Mutations in an antibody Fv designed against a bacterial YCII-related domain-containing protein

The binder covers a mostly helical surface of a bacterial YCII-related domain-containing protein. One part is charged, with acidic side chains beside arginines, and the other is rich in small residues such as alanine, proline and threonine. All structures and binding effects described here are computed, not measured.

Target sequence: MQFLIIAHDGTDEGALERRMAVREPHIIGARAMKAAGTMIVGGAILDDDGRMIGSSCIVEMPDRAAVDAWLASDPYVTAGVWREIEVRPFRCAQLD

Starting Fv: VH: EVQLVQSGAEVKKPGSSVKVSCKASGYTFNSYAISWVRQAPGQGLEWMGVIIPINGNTNYAQKFQGRVTITADESTSTAYMELSSLRSEDTAVYYCARDQVLYPQAIHYWGQGTLVTVSS VL: NFMLTQPHSVSESPGKTVTISCTRSSGKISVGFVQWYQQRPGSAPTTVIYEHDKRPSGVPDRFSGSIDSSSNSASLTISGLKTEDEADYYCQSLDAKTMHLVFGGGTKLTVL

The two are predicted to dock like this:
């Protein structure tokens, strides 16, 4: 089953630097998920000046509990980068 | 109402182990991590480690690595902290603790504390 | 982990304002959210400030928190001091490199 993730960073003065502090381990995890077929696509949400202010991704997982278990391990959650997270069931269009 | 209720005081001998329980109520147990913090008499607060019940992941302060084991039992909504190879300097009040967010940045809820006394 | 340094003790008269500092040794104070805990003798701590400057429900607005990037520190400010504010106060922040919670050494507030 696929899930759409929309996550927003904090709006405090330290938000971007907090993101950058743990971005490397976050990307390592995302690459492992991509290789395992659980990360379909992901990227940063940008403001009009190109600064990172959030994230969005589509994941393939058995159920919502699996999504919650993954989120609980992700550095952007554990370091407090993502302050608000929306999770929706999702269906990717087949555009082959 | 979120509540964290801990097991009673214990007296232990050096070299033994202690296991303190923390029963949670008033929320979905798997949705939040449980941290353990201790305080020796007349001393400050010292973070020991955390468990994330939804995935079972733990993280321990380096000082306690190899001596502490933190576990969780969803069926009873109870977290446990076990400290082995006890020494007299492990005499302390042990607290379980929870944040308002999934992984703790803070502590919003404190258990009442459990006194562990290590003496011969 | 970085260290958080607090003054060992502070004192002030009822009705006055006190500020307790918390200085971070390495990395920026703004990267990890700062919390403040109050602990009265014989009691578990309670949270008076979280996320730098937010108060939990039930905490009086005379308790306030702030951070200062130039001094790399956080501050707990208590205005209109009352005798019941006499307690130990601890700052705390997350170390994003280790995912460990780090506590300051504590400050004993005496209200004279």
């Amino acid at each position: 089953m696929q899930f759409l993730i929309i996550a927003h960073d904090g709006t405090d003065e330290g938000a971007l630097e907090r993101r950058m502090a743990v971005r490397e381990p976050h990307i390592i995890g995302a690459r492992a998920m991509k290789a395992a077929g659980t990360m379909i696509v992901g990227g940063a949400i940008l403001d009009d000046d190109g600064r990172m202010i959030g994230s969005s991704c589509i994941v393939e997982m058995p159920d919502r509990a699996a999504v919650d278990a993954w989120l609980a391990s992700d550095p952007y959650v554990t370091a407090g980068v993502w302050r608000e997270i929306e999770v929706r069931p999702f269906r990717c269009a087949q555009l082959d | 109402e979120v509540q964290l209720v801990q097991s009673g005081a214990e007296v232990k001998k050096p070299g033994s182990s202690v296991k303190v329980s923390c029963k949670a109520s008033g929320y979905t147990f798997n949705s939040y991590a449980i941290s353990w913090v201790r305080q020796a008499p007349g001393q400050g607060l010292e973070w020991m480690g955390v468990i994330i019940p939804i995935n079972g992941n733990t993280n321990y302060a380096q000082k306690f690595q190899g001596r502490v084991t933190i576990t969780a039992d969803e069926s009873t909504s109870t977290a446990y902290m076990e400290l082995s190879s006890l020494r007299s300097e492990d005499t302390a009040v042990y607290y379980c603790a929870r944040d308002q967010v999934l992984y703790p940045q803070a502590i919003h809820y404190w258990g009442q504390g459990t006194l562990v006394t290590v003496s011969s | 982990n970085f260290m958080l340094t607090q003054p060992h003790s502070v004192s002030e008269s009822p009705g006055k304002t006190v500020t307790i500092s918390c200085t971070r040794s390495s990395g920026k104070i703004s990267v990890g959210f700062v919390q403040w805990y109050q602990q009265r003798p014989g009691s578990a701590p309670t949270t008076v400030i979280y996320e730098h400057d937010k108060r939990p429900s039930g905490v009086p607005d005379r308790f306030s928190g702030s951070i200062d990037s130039s001094s790399n520190s956080a501050s707990l400010t208590i205005s209109g001091l009352k005798t019941e504010d006499e307690a130990d106060y601890y700052c705390q922040s997350l170390d994003a490199k280790t995912m460990h919670l780090v506590f300051g050494g504590g400050t004993k507030l005496t209200v004279l």

Numbering is sequential along each chain, and binder residues carry a VH or VL label. Each mutant is made from, and compared with, the incumbent, the best design so far.

VH N55→M with VL M99→L: no change in predicted binding. In CDR-H2, methionine trades a hydrogen bond to the backbone of target A69 for nonpolar contact. In CDR-L3, the shorter leucine keeps target T78 but loses P75 and A79. The starting design remains the incumbent.

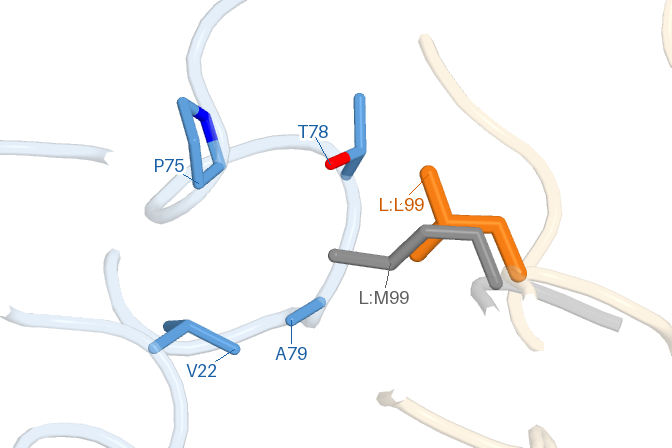
VL M99→L beside target V22, P75, T78 and A79, with the old side chain gray, the new one orange and target residues blue. The close-ups each come from a single predicted structure, whose polar contacts are dashed; the text follows the consensus of the predictions, so the two can differ.

Following VH L102→I, VL V31→E and VL A96→I, predicted binding is far worse. VH I102 loses target A72, VL I96 meets R18, A21 and A79, and the binder shifts. In CDR-L1, VL E31 loses the backbone hydrogen bond to target R18 and sets a negative charge beside E17, a likely source of repulsion. The mutant is dropped.

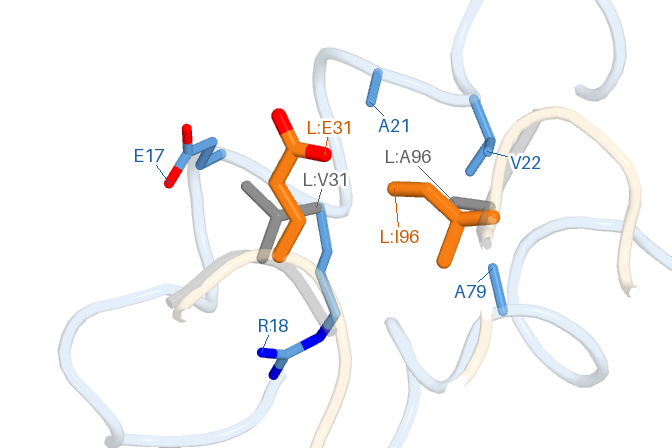
VL V31→E and VL A96→I with target E17, R18, A21, V22 and A79.

If the binder carries VH Y103→N and VL S30→R, it is expected to bind about as strongly. The arginine adds salt bridges to target E13 and E17, but VH N103 gives up T78, and VL K28 no longer rests against E17. Gains and losses may cancel, and neither mutation is kept.

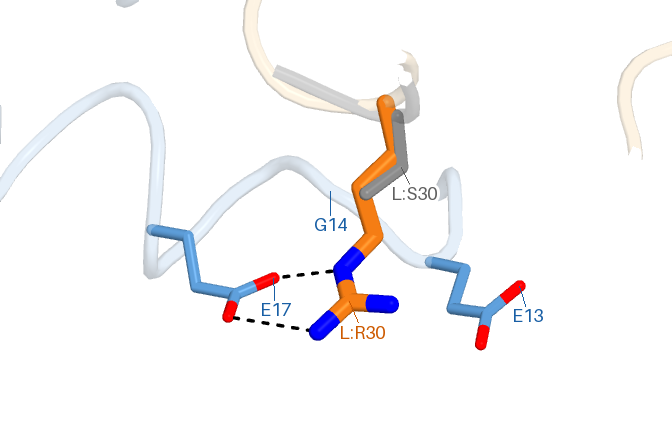
VL S30→R with target E13, G14 and E17.

For the mutant with VH D99→E, VH V101→G and VL S30→H, modelled binding is far worse. Neither original CDR-H3 residue has a stable target contact, while VL S30 touches target E13 and bonds to R18 through its backbone. The mutant cannot be placed reliably, so contacts do not explain the loss. The incumbent stands.

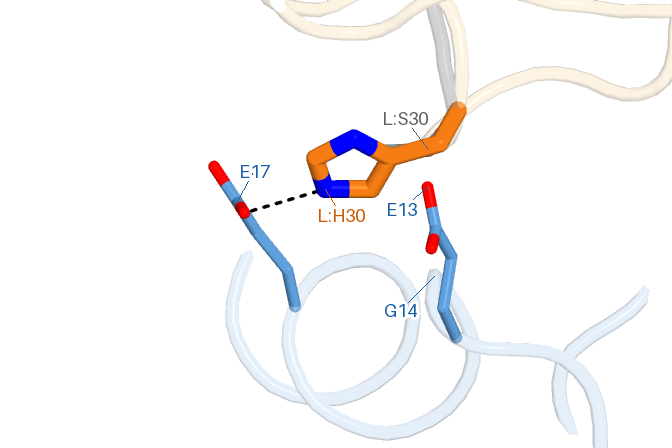
VL S30→H with target E13, G14 and E17.

With VL G32→F and VL M99→F, predicted binding goes up. VL F32 lies against target R18, where glycine offered no side chain. VL F99 keeps target T78 and A79 but not P75. Elsewhere, VH N55 gains a hydrogen bond to target S73, and VL S30 loses its bond to R18. Added aromatic surface plausibly helps, though neither ring can be credited alone. This mutant becomes the incumbent.

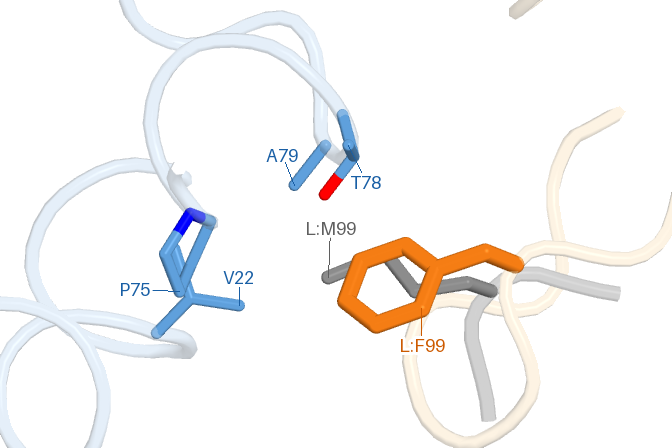
VL M99→F with target V22, P75, T78 and A79.

VH L102→G with VH A106→D: essentially no change in predicted binding. Glycine gives up target A72, and the aspartate finds no lasting partner. New contacts may compensate, as VH Y103 meets target R83, VH P104 meets T78 and VL F32 meets V22. The pair is not kept.

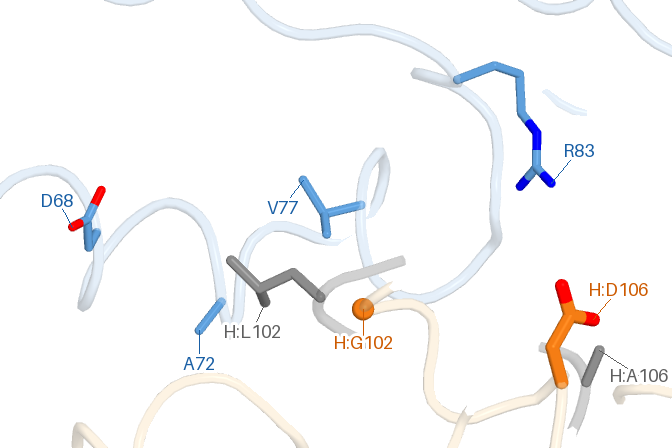
VH L102→G and VH A106→D with target D68, A72, V77 and R83.

Following VH Y103→D, VL F33→R and VL L94→K, the target is predicted to be bound far more weakly. In the incumbent, VH Y103 covers target V77 and T78, VL F33 covers D12, R18 and R83, and VL L94 covers A79. Charges probably suit these packed sites poorly, especially an arginine beside two others, but no reliable structure emerges to confirm this. The mutant is discarded.

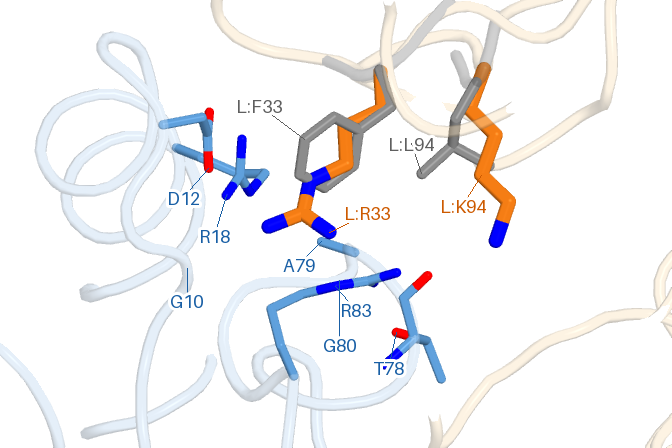
VL F33→R and VL L94→K, laid onto the earlier design's pose, with target D12, R18, A79 and R83.

If the binder takes VH Q105→P and VL F99→M, it is expected to bind less strongly. VH Q105 hydrogen-bonds to target R83 and the backbone of V77 and T78, whereas proline has no donor and only grazes T78. VL M99 exchanges target T78 for P75, VH V101 gains A72, and VH N55 loses its S73 bond. The lost hydrogen bonds, the lost ring or both may be responsible. The incumbent stays.

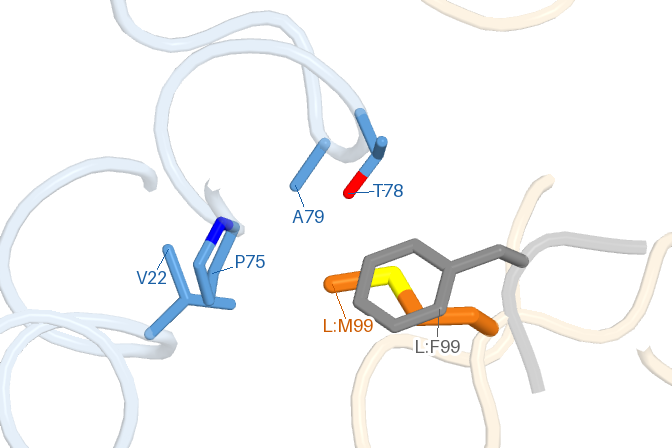
VL F99→M with target V22, P75, T78 and A79.

For the mutant with VH I54→F, VL K28→H and VL F32→E, the modelled interface is far worse. The salt bridge from VL K28 to target E17 and the ring against R18 both disappear. The binder sits differently, with VH F54 at target E60, M61 and P62 instead of D68 and A69, and VL E32 at target I28. This suggests that CDR-L1 helps fix the orientation. None of the three is kept.

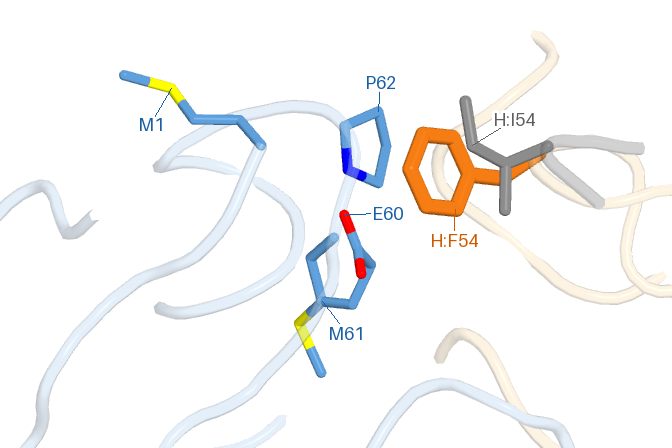
VH I54→F, with the old binder laid onto the mutant's pose, beside target M1, E60, M61 and P62.

With VH L102→M and VH Q105→E, predicted binding stays about level. Glutamate replaces the glutamine's hydrogen bonds with a salt bridge to target R83. That may also offset the loss of A72 contacts at VH 52 and VH 102 and of the bond from VH N55 to S73. The incumbent is unchanged.

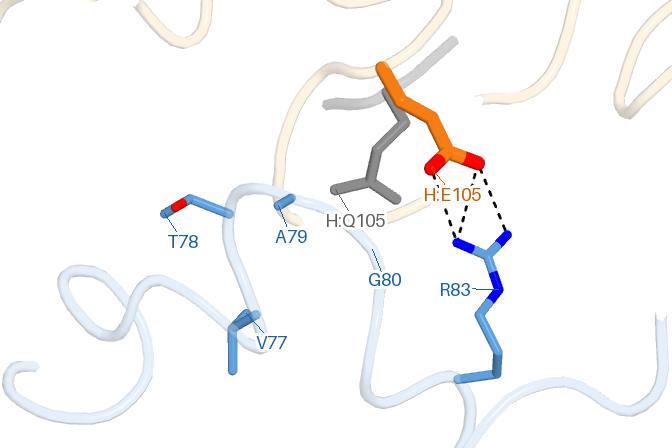
VH Q105→E with target V77, T78, A79, G80 and R83.

VH L102→G with VL A96→G: a better predicted binder, and the new incumbent. VH G102 leaves target A72 and only brushes W82 and R83, while VL G96 comes just within reach of V22. The benefit may be indirect, with smaller residues letting VH Y103 settle on target R83 and VL F32 on V22. However, both contacts also appear without benefit when VH L102→G accompanies VH A106→D, so they do not fully explain the gain.

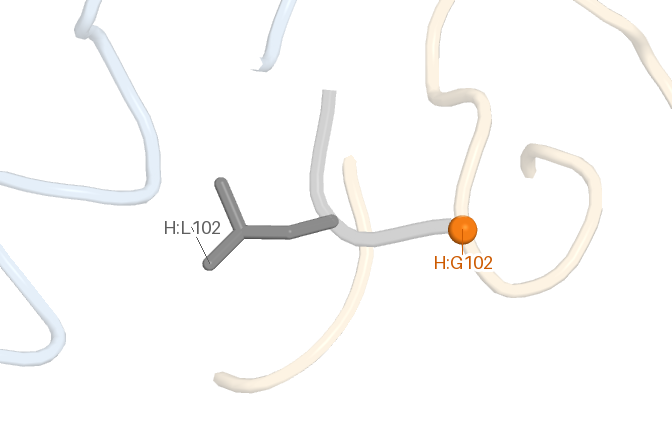
VH L102→G, with the old binder laid onto the mutant's pose and no target residue near enough to draw.

Following VL V31→Q, VL F32→W and VL F33→W, computed binding is far worse. VL Q31 and VL W33 add hydrogen bonds to the target backbone at E17 and G80, but VL W32 loses V22, and CDR-H2 loses contacts with D68, A69 and A72. A bulkier CDR-L1 may keep VH from seating properly. The mutant is dropped.

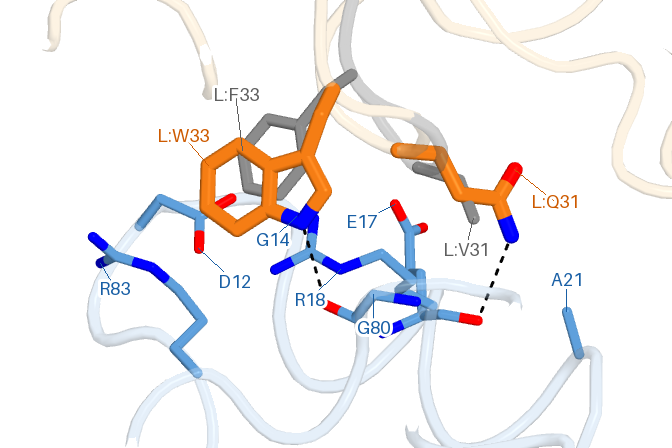
VL F33→W and VL V31→Q with target D12, E17, R18, G80 and R83.

If the binder carries VL S30→H and VL F99→L, it is expected to bind less strongly. Histidine adds a hydrogen bond to target E17, while VL K28 stops packing there. Leucine only skims the nonpolar patch where phenylalanine covers target V22, P75 and A79, plausibly because it is too small. Neither mutation is kept.

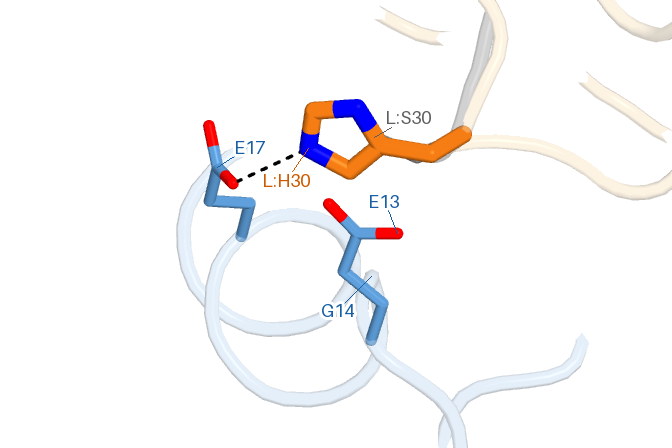
VL S30→H with target E13, G14 and E17.

For the mutant with VH I52→F and VH N57→F, modelled binding is about the same. VH F52 adds target T78 to its contacts with A72 and S73, while VH F57 swaps a hydrogen bond to S73 for packing. The exchange appears even, and the incumbent stays.

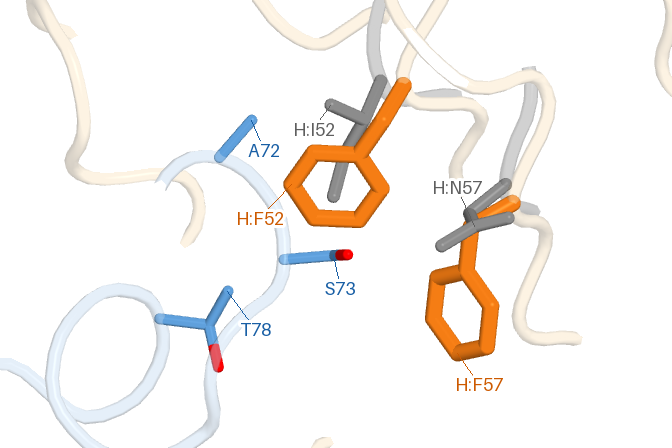
VH I52→F and VH N57→F with target A72, S73 and T78.

With VH D99→A, VH V101→K and VL S30→K, predicted binding goes up. VL K30 forms salt bridges to target E13 and E17, which serine cannot, although VL S69 loses its hydrogen bond to E13. Neither VH position holds a stable target contact before or after. All three mutations make the binder more positive, which may suit the nearby acidic residues, and all are kept.

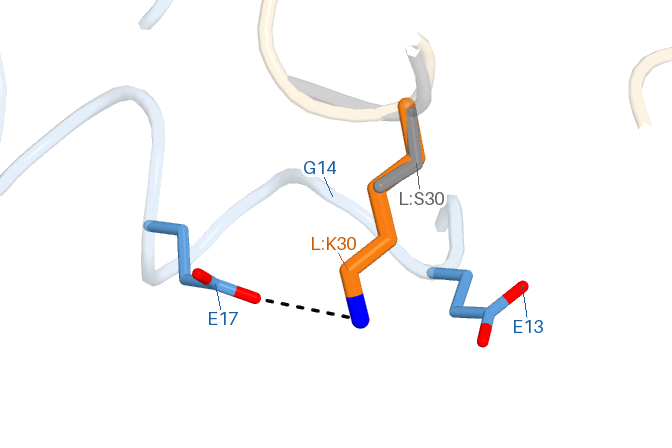
VL S30→K with target E13, G14 and E17.

This last mutant is the best design overall and is predicted to bind far better than the start. It carries D99→A, V101→K and L102→G in VH, and S30→K, G32→F, A96→G and M99→F in VL.

Final Fv: VH: EVQLVQSGAEVKKPGSSVKVSCKASGYTFNSYAISWVRQAPGQGLEWMGVIIPINGNTNYAQKFQGRVTITADESTSTAYMELSSLRSEDTAVYYCARAQKGYPQAIHYWGQGTLVTVSS VL: NFMLTQPHSVSESPGKTVTISCTRSSGKIKVFFVQWYQQRPGSAPTTVIYEHDKRPSGVPDRFSGSIDSSSNSASLTISGLKTEDEADYYCQSLDGKTFHLVFGGGTKLTVL

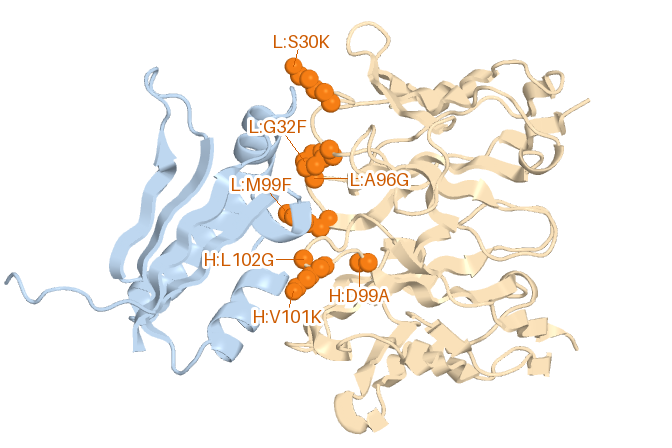
The final complex, with the target pale blue, the binder pale orange and side chains that differ from the start as orange spheres.

The predictions favor a CDR-L1 with lysines at VL 28 and 30 facing the acidic patch of target E13 and E17, followed by valine and two phenylalanines at VL 31 to 33 around R18. They favor phenylalanine at VL 99 over target V22, P75 and A79, with VL L94 alongside. In CDR-H3, VH Y103 packs against target R83, and a polar residue at VH 105, glutamine or glutamate, engages the backbone near T78 or R83. Glycines suit VH 102 and VL 96, while the isoleucines and asparagines of CDR-H2 hold target D68, A69, A72 and S73.

Because the mutations come in groups, each preference is an inference. With that limit, the predictions argue against acidic residues at VL 31 or 32, charges at packed aromatic and aliphatic sites, histidine at VL 30, proline at VH 105, a smaller residue at VL 99, and enlarging VL 31 to 33 together.